A minibinder for an ester cyclase

A tryptophan in one of the target's loops is the most distinctive residue of this site, which also takes in nearby phenylalanines, a leucine-rich helix and a short stretch of strand. The target is an ester cyclase from the Terrabacteria group, and the binder has 93 residues. All structures and outcomes here reflect how a prediction model sees the interface, and none is a laboratory measurement.

Target sequence: MAGNESRNKETVRRFYEEVANQGRLELIDEMAVPDHVEHNPFPQQSQGAEGLKQRVTMVRAAFNPRFTIEHLIAEGDQVAVMWSNRGTHVGDWFGFAPTGKEINTHGVDIHLLRDGRLAEHWDVVDLLDFLTKVGVLPTPPATARSQR

Starting binder: SKEDEVEVVYADFNPVVMGLLGALLEVDQGVEDVDVDMEFDEETNELKVYINVKGKTTIYIMIIQSELEYEFLYHLVERVKKKREEKKKEKKQ

In silico complex, binder last:
């Protein structure tokens, strides 16, 4: 229904803008159902709305993200978000010490909403690009620089 | 044991990375029953990543599409193994 789709898009837009970007985690209590289902959990992420708070907390602590919604499409009770994220590796990420490097990554999230509240989440992230930018792999030897 | 759970997953890069990060976190938290390994077939570009945690084994099977993917996964597997050895030494003290 068109009215539900517009409302659902607004809920999802607010999640990225106010929760992910601004850290207003308390809004999750009104935006998500308590039994929220995460289909692509981070290691040891809890289920439910508390798990969603945990996920956002982890991402913000590690990367200080700036999400931009590139495309937002709704059909029925589902909303798809194509996003980009401009952040900086400023905190620990699964034992990887902060590098200070900028990230600029892309992904797609799918949200299922129930009565205008976030109920389920799936994602696909350009993880290889992300890991490259945060410096998980050793940098090749700096032979050219050492030959000055 | 023979009754340990085994799951085979045909996967892309992301699930394999998440599995290895999960294994790394378990080792860091002191879980002893964590083992990882990988096998690469150069003729098919098929990579198998073995992740055992608490008696549950997941075997990820993926096609490597770039040297960078292989290097990341190799690095993560080695990091889990290294952390496991460090934890073994700490317990002997």
């Amino acid at each position: 229904m068109a009215g539900n789709e517009s409302r659902n898009k607004e809920t999802v837009r607010r999640f990225y803008e106010e929760v992910a970007n601004q850290g207003r985690l308390e809004l999750i209590d009104e935006m998500a159902v308590p039994d929220h289902v995460e289909h692509n959990p981070f290691p040891q992420q809890s289920q439910g709305a508390e798990g969603l708070k945990q996920r956002v907390t982890m991402v913000r602590a590690a990367f200080n993200p700036r999400f931009t919604i590139e495309h937002l499409i709704a059909e029925g009770d589902q909303v798809a978000v194509m996003w980009s994220n401009r952040g900086t590796h400023v905190g620990d990420w699964f034992g990887f010490a902060p590098t200070g490097k900028e990230i600029n990554t892309h992904g797609v999230d799918i949200h299922l909403l129930r009565d205008g509240r976030l109920a389920e989440h799936w994602d696909v992230v350009d993880l290889l690009d992300f890991l490259t930018k945060v410096g998980v792999l050793p940098t090749p030897p700096a032979t050219a620089r050492s030959q000055r | 044991s023979k009754e340990d759970e085994v799951e085979v997953v045909y996967a892309d890069f992301n699930p394999v990375v998440m599995g290895l990060l999960g294994a790394l976190l378990e080792v860091d938290q002191g879980v002893e029953d964590v083992d990882v390994d990988m096998e690469f077939d150069e003729e098919t570009n098929e990579l198998k990543v073995y992740i055992n945690v608490k008696g549950k084994t997941t075997i990820y099977i993926m096609i490597i599409q770039s040297e960078l993917e292989y290097e990341f996964l190799y690095h993560l597997v080695e990091r889990v193994k290294k952390k496991r050895e460090e934890k073994k030494k700490e317990k002997k003290q």

The binder meets the target with two helices. Helix 1 reaches the target's V125, L127, L128, F94, P43 and Q44, while helix 2 lies against target F96, L128, L131 and the stretch around L137. Mutations always refer to the binder, and each round is compared with the parent, the best design so far.

Round 1 makes F72A in helix 2, where the phenylalanine lies against target L128, L131, T132, V136 and L137. Predicted affinity increases. A72 keeps only the contact with L137, so the ring may have been crowding this surface despite its many neighbours. F72A is carried forward.

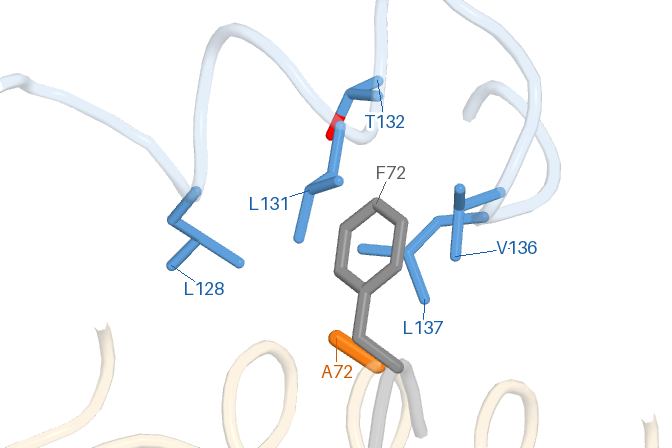
F72A near target L128, L131, T132, V136 and L137, with the old side chain gray, the new one orange and target residues blue. In every panel, a dashed line is a polar contact in that particular model; a bond that most other predictions lack is treated as absent in the text.

Round 2 combines F13Y/L21M/E71Q/L76R. In helix 1, F13 touches target L128, and L21 touches W93 and F94. In helix 2, E71 grazes target L137 and L76 rests on V136. The variant ranks far worse and is dropped. The model cannot place it reliably. A charged arginine at a hydrophobic contact is a plausible cause, but the four mutations cannot be separated.

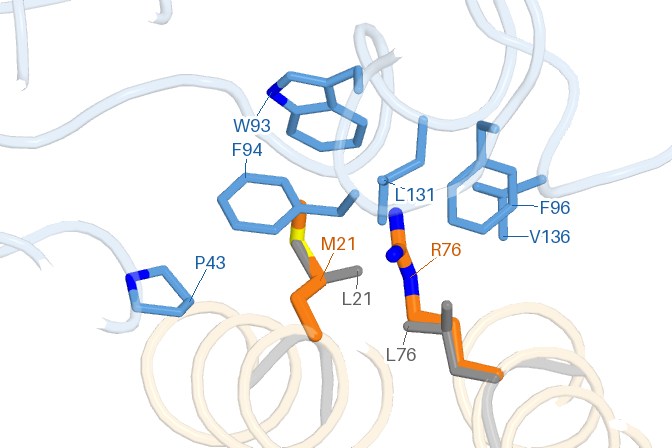
L21M and L76R on the parent's pose, near target W93, F94, F96, L131 and V136.

Round 3 tests D28S, at a helix 1 aspartate with no lasting contact to the target. Predicted affinity falls sharply, and the parent stays. No dependable binding pose emerges, which the contacts do not explain.

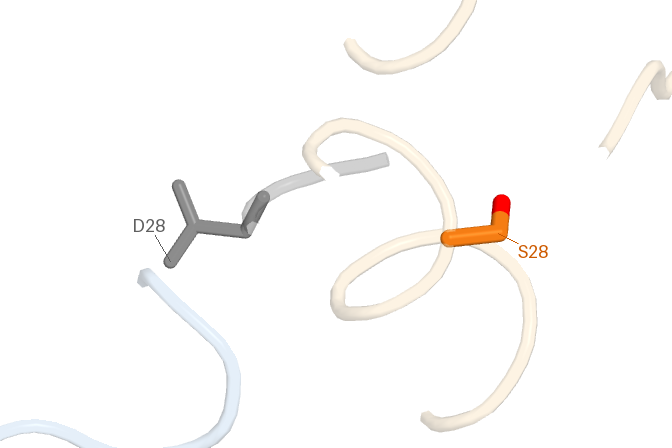
D28S on the parent's pose, with no target residue near enough to draw.

Round 4 brings L25Y/E26I/E69Q/L76Y. L25 sits against target Q44 and F94, E26 hydrogen-bonds to Q44, E69 brushes L128, and L76 touches V136. The modelled interaction gets much weaker, so the set is discarded. Its placement is uncertain. Isoleucine cannot make the glutamate's hydrogen bond, and the tyrosines may be too bulky for the leucines' places.

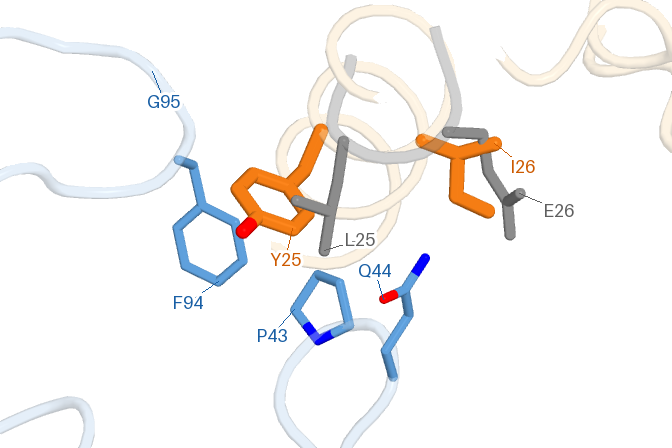
L25Y and E26I on the parent's pose, near target P43, Q44, F94 and G95.

Round 5 pairs A72Q/R79E in helix 2, where A72 touches target L137 and R79 lies along F96. The ranking is essentially unchanged, and the parent stays. Q72 contacts target L128 instead, as binder E69 now does, and E79 still meets F96. Since the charge reversal is tolerated here, the contact with F96 probably relies on the side chain's carbon atoms.

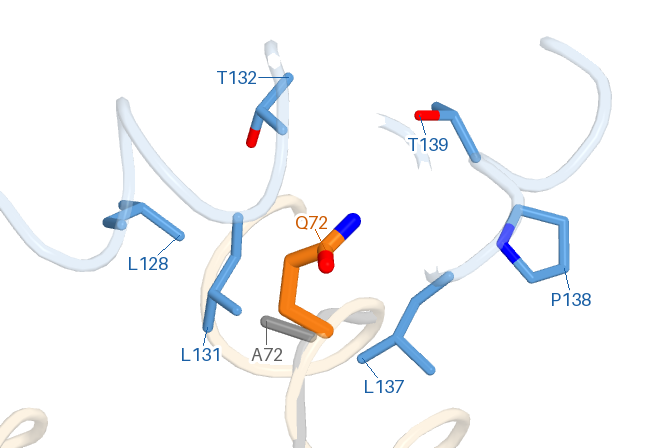
A72Q near target L128, L131, T132 and L137, with the parent laid onto the new pose.

Round 6 applies N14A/L25Y/Q29L/H75W. In helix 1, N14 hydrogen-bonds to the backbone of target V125 and touches L127, L25 meets Q44 and F94, and Q29 hydrogen-bonds to Q44. H75, in helix 2, lies against target L137 and P138. Predicted affinity decreases steeply, and nothing is kept. The model finds no trustworthy pose, perhaps because the set removes hydrogen-bonding amides while adding large rings.

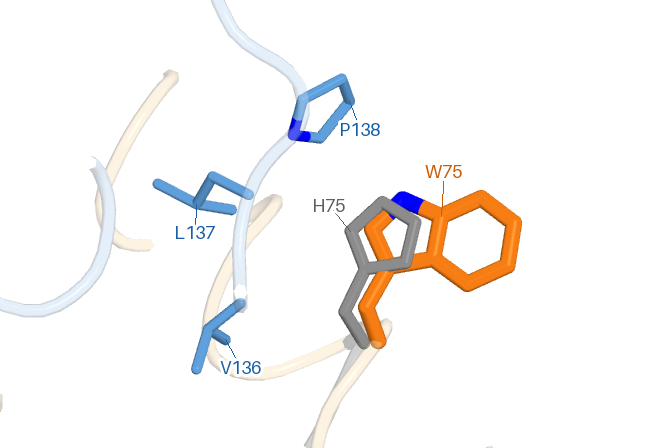
H75W on the parent's pose, near target V136, L137 and P138.

Round 7 introduces N14Q/L68E/Y70F/E71L. N14 holds the backbone of target V125 and touches L127. In helix 2, L68 touches target L128, Y70 has no regular partner, and E71 skims L137. This variant ranks better and becomes the parent. Q14 keeps the backbone hydrogen bond, adds one to target D123, and lies against V125 and L127, while the other positions contact much what they did before. Glutamine's extra methylene plausibly lets its amide reach further along the strand, although this round cannot credit it alone.

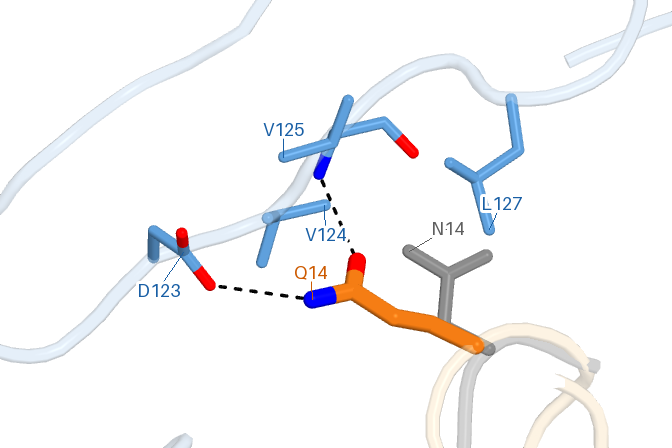
N14Q beside target D123, V124, V125 and L127.

Round 8 makes Q14A, replacing the side chain that hydrogen-bonds to target D123 and the V125 backbone and touches V125 and L127. The modelled interaction gets weaker, so Q14 stays. Alanine loses the hydrogen bonds and only grazes L127. As a lone mutation, it gives direct evidence that the glutamine contributes, probably by pairing with polar groups on the strand.

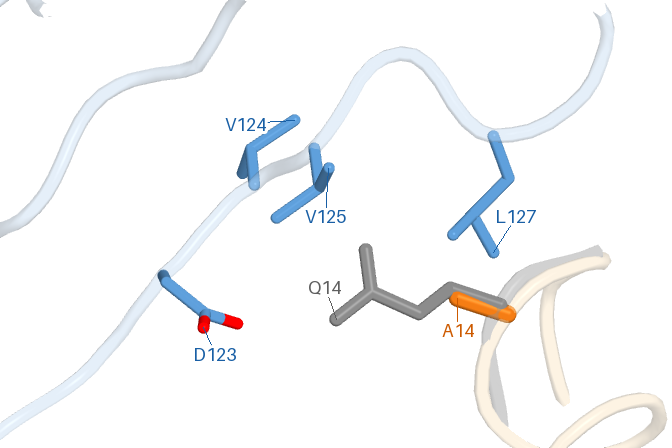
Q14A beside target D123, V124, V125 and L127.

Round 9 tests M18D in helix 1, where the methionine now rests on target F42. The design ranks far worse and is set aside. D18 makes only glancing contact with target P41 and P43. A short, charged side chain probably pays to shed water beside this nonpolar loop and cannot replace methionine's hydrophobic contact.

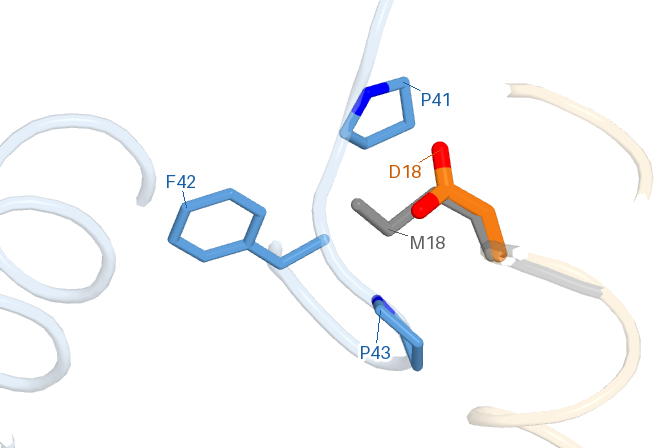
M18D near target P41, F42 and P43.

Round 10 makes E68D, shortening a helix 2 side chain that touches target L128. Predicted affinity holds about level, and E68 remains. Aspartate also reaches L128, suggesting that exact length matters little here.

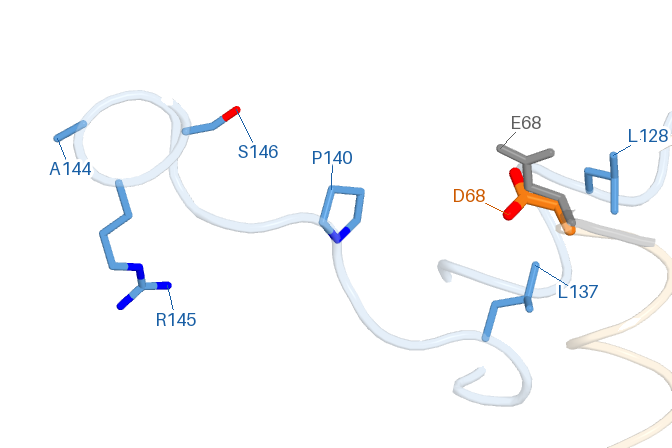
E68D near target L128, L137, P140 and R145.

Round 11 combines F13H/L21Y/E68V/R79K. F13 lies against target L127 and L131, L21 against F94, and E68 against L128. R79 touches target F96 and hydrogen-bonds to the G95 backbone. A large drop in predicted affinity follows, and the parent stands. The variant has no reliable pose. Polar groups at 13 and 21 may suit their hydrophobic partners poorly, though neither is tested alone.

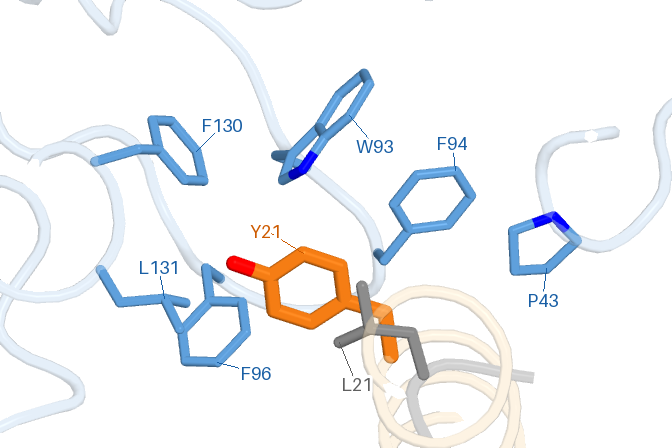
L21Y near target P43, W93, F94, F96, F130 and L131.

Round 12 pairs L24F/F40Y. L24, in helix 1, touches target F96, while F40, in strand 2, stays clear of the target. The modelled interaction gets stronger, and both mutations are kept. F24 covers target G95 as well as F96, and Y40 still has no steady partner. The binder also shifts: R79 gains a hydrogen bond to the backbone of target G135, while F13 loses L127, L21 loses F94 and E68 loses L128. Broader coverage of the loop may help, but the shift and the second mutation leave the cause open.

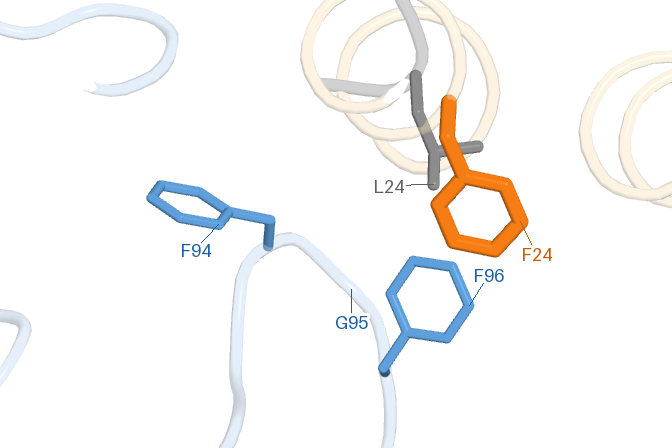
L24F beside target F94, G95 and F96.

Round 13 brings Q14W/M18F/D28Y/L76Y. Q14 bonds to target D123 and the V125 backbone, and both Q14 and M18 touch L127. D28 now lies against target G95, and L76 against V136. The result ranks far worse and is not kept. The model cannot settle on a pose. Four aromatic rings may overfill the interface, and tryptophan is unlikely to reproduce glutamine's hydrogen bonds.

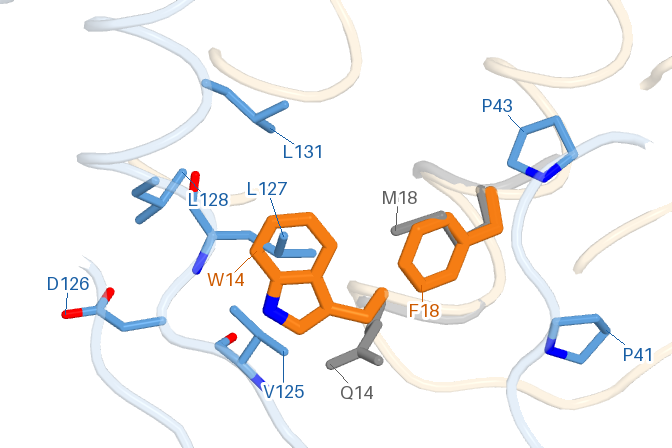
Q14W and M18F on the parent's pose, near target P41, P43, V125, L127 and L128.

Round 14 makes K81R, at a helix 2 lysine that does not engage the target. The ranking scarcely moves, so K81 stays. Arginine keeps the charge and likewise finds no partner, which fits the neutral result.

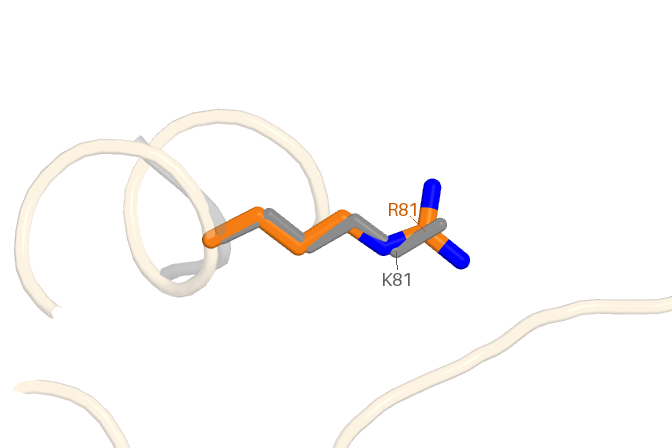
K81R, with no target residue near enough to draw.

Round 15 applies F24M/H75G/R79A/K89R. F24 covers target G95 and F96, and H75 touches P138. R79 meets target F96 and hydrogen-bonds to the backbone of G135 and V136, while K89, further along helix 2, is away from the interface. Predicted affinity increases, and this becomes the parent. M24 retains G95 and F96, G75 only skims L137 and P138, and A79 still touches F96 without the hydrogen bonds. R89 remains uninvolved. Elsewhere, F13 gains target L127 and L131 and L21 gains W93, while A72 loses L137 and L76 loses V136. Trimming helix 2 may let helix 1 seat better, but no single mutation can take the credit.

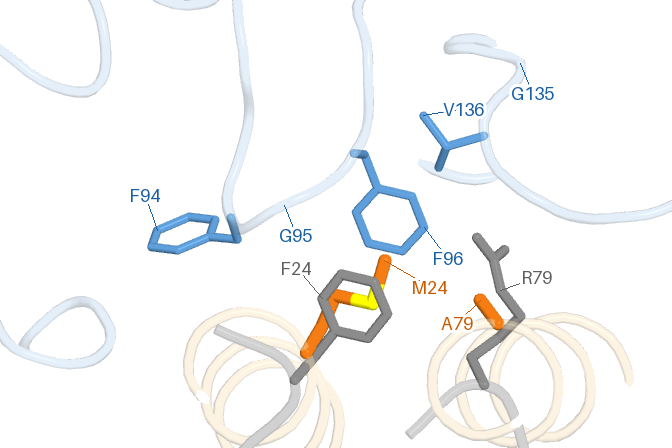
F24M and R79A near target F94, G95, F96, G135 and V136.

Round 16 combines Q14M/L25E/E26F/L76Q. Q14 bonds to target D123 and the V125 backbone and touches L127. L25 meets target Q44 and F94, E26 hydrogen-bonds to Q44, and L76 now sits against F96 and L137. The modelled interaction becomes far weaker, and the parent is retained. No convincing pose is found. The set makes hydrogen-bonding positions nonpolar and hydrophobic positions polar, and either mismatch could be responsible.

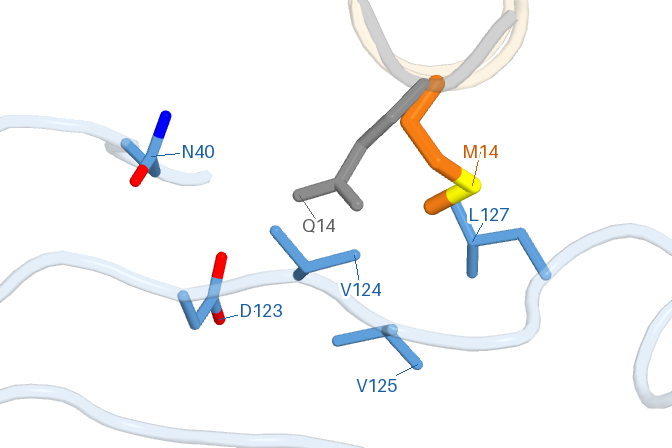
Q14M on the parent's pose, near target N40, D123, V124, V125 and L127.

Round 17 pairs Y74S/G75M in helix 2, where Y74 lies against target P141 and G75 brushes L137 and P138. The pair ranks worse and is dropped. S74 loses touch with the target, while M75 reaches L137, T139 and P140. Losing the ring against proline may cost more than methionine adds, or the larger side chain at 75 may itself be unfavorable.

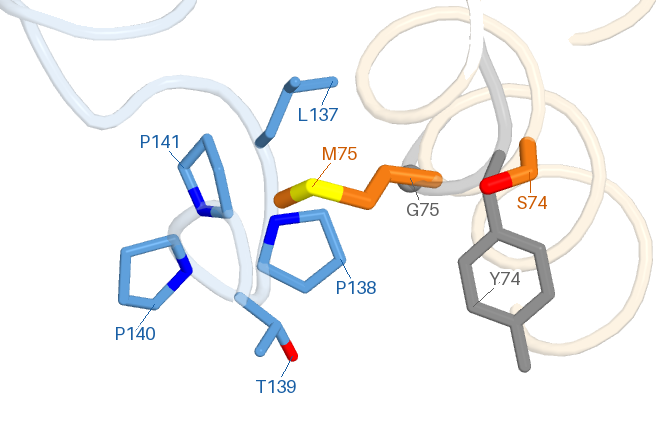
G75M and Y74S near target L137, P138, T139, P140 and P141.

The best design overall is the one from round 15. It carries N14Q/L24M/F40Y/L68E/Y70F/E71L/F72A/H75G/R79A/K89R, ranks far better than the start, and has a confidently predicted interface.

Final binder: SKEDEVEVVYADFQPVVMGLLGAMLEVDQGVEDVDVDMEYDEETNELKVYINVKGKTTIYIMIIQSEEEFLALYGLVEAVKKKREEKKREKKQ

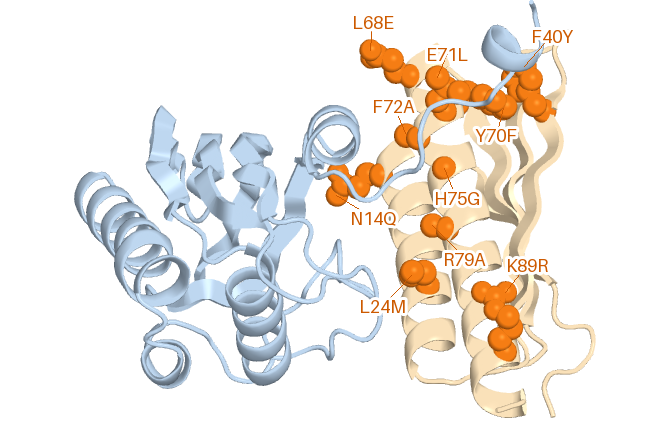
The final complex, with the target pale blue, the binder pale orange and side chains that differ from the start as orange spheres.

Against this target, the predictions favor a largely hydrophobic helix 1 with a few well-placed polar groups. Binder F13 and V17 cover target L127 and L131, while L21, M24 and L25 cover the loop from W93 to F96. Glutamine at binder position 14 is favored for its hydrogen bonds to target D123 and the V125 backbone, and E26 and Q29 supply polar partners for target Q44. On helix 2, Y74 meets target P141, L76 meets F96 and L137, and K83 bonds to the G95 backbone, although none of these is tested alone. Alanine is preferred to phenylalanine at binder position 72, small residues at 75 and 79 are favored as part of a group, and either acidic residue serves at 68.

The predictions argue against alanine at binder position 14, aspartate at 18 and serine at 28, even though D28 ends up near the like charge of target D92. Every variant that replaces L25 or L76 also ranks far worse, always alongside other mutations, so keeping those leucines is the cautious choice. Additional bulk deserves the same caution, since a side chain that touches more of this target does not always improve predicted affinity.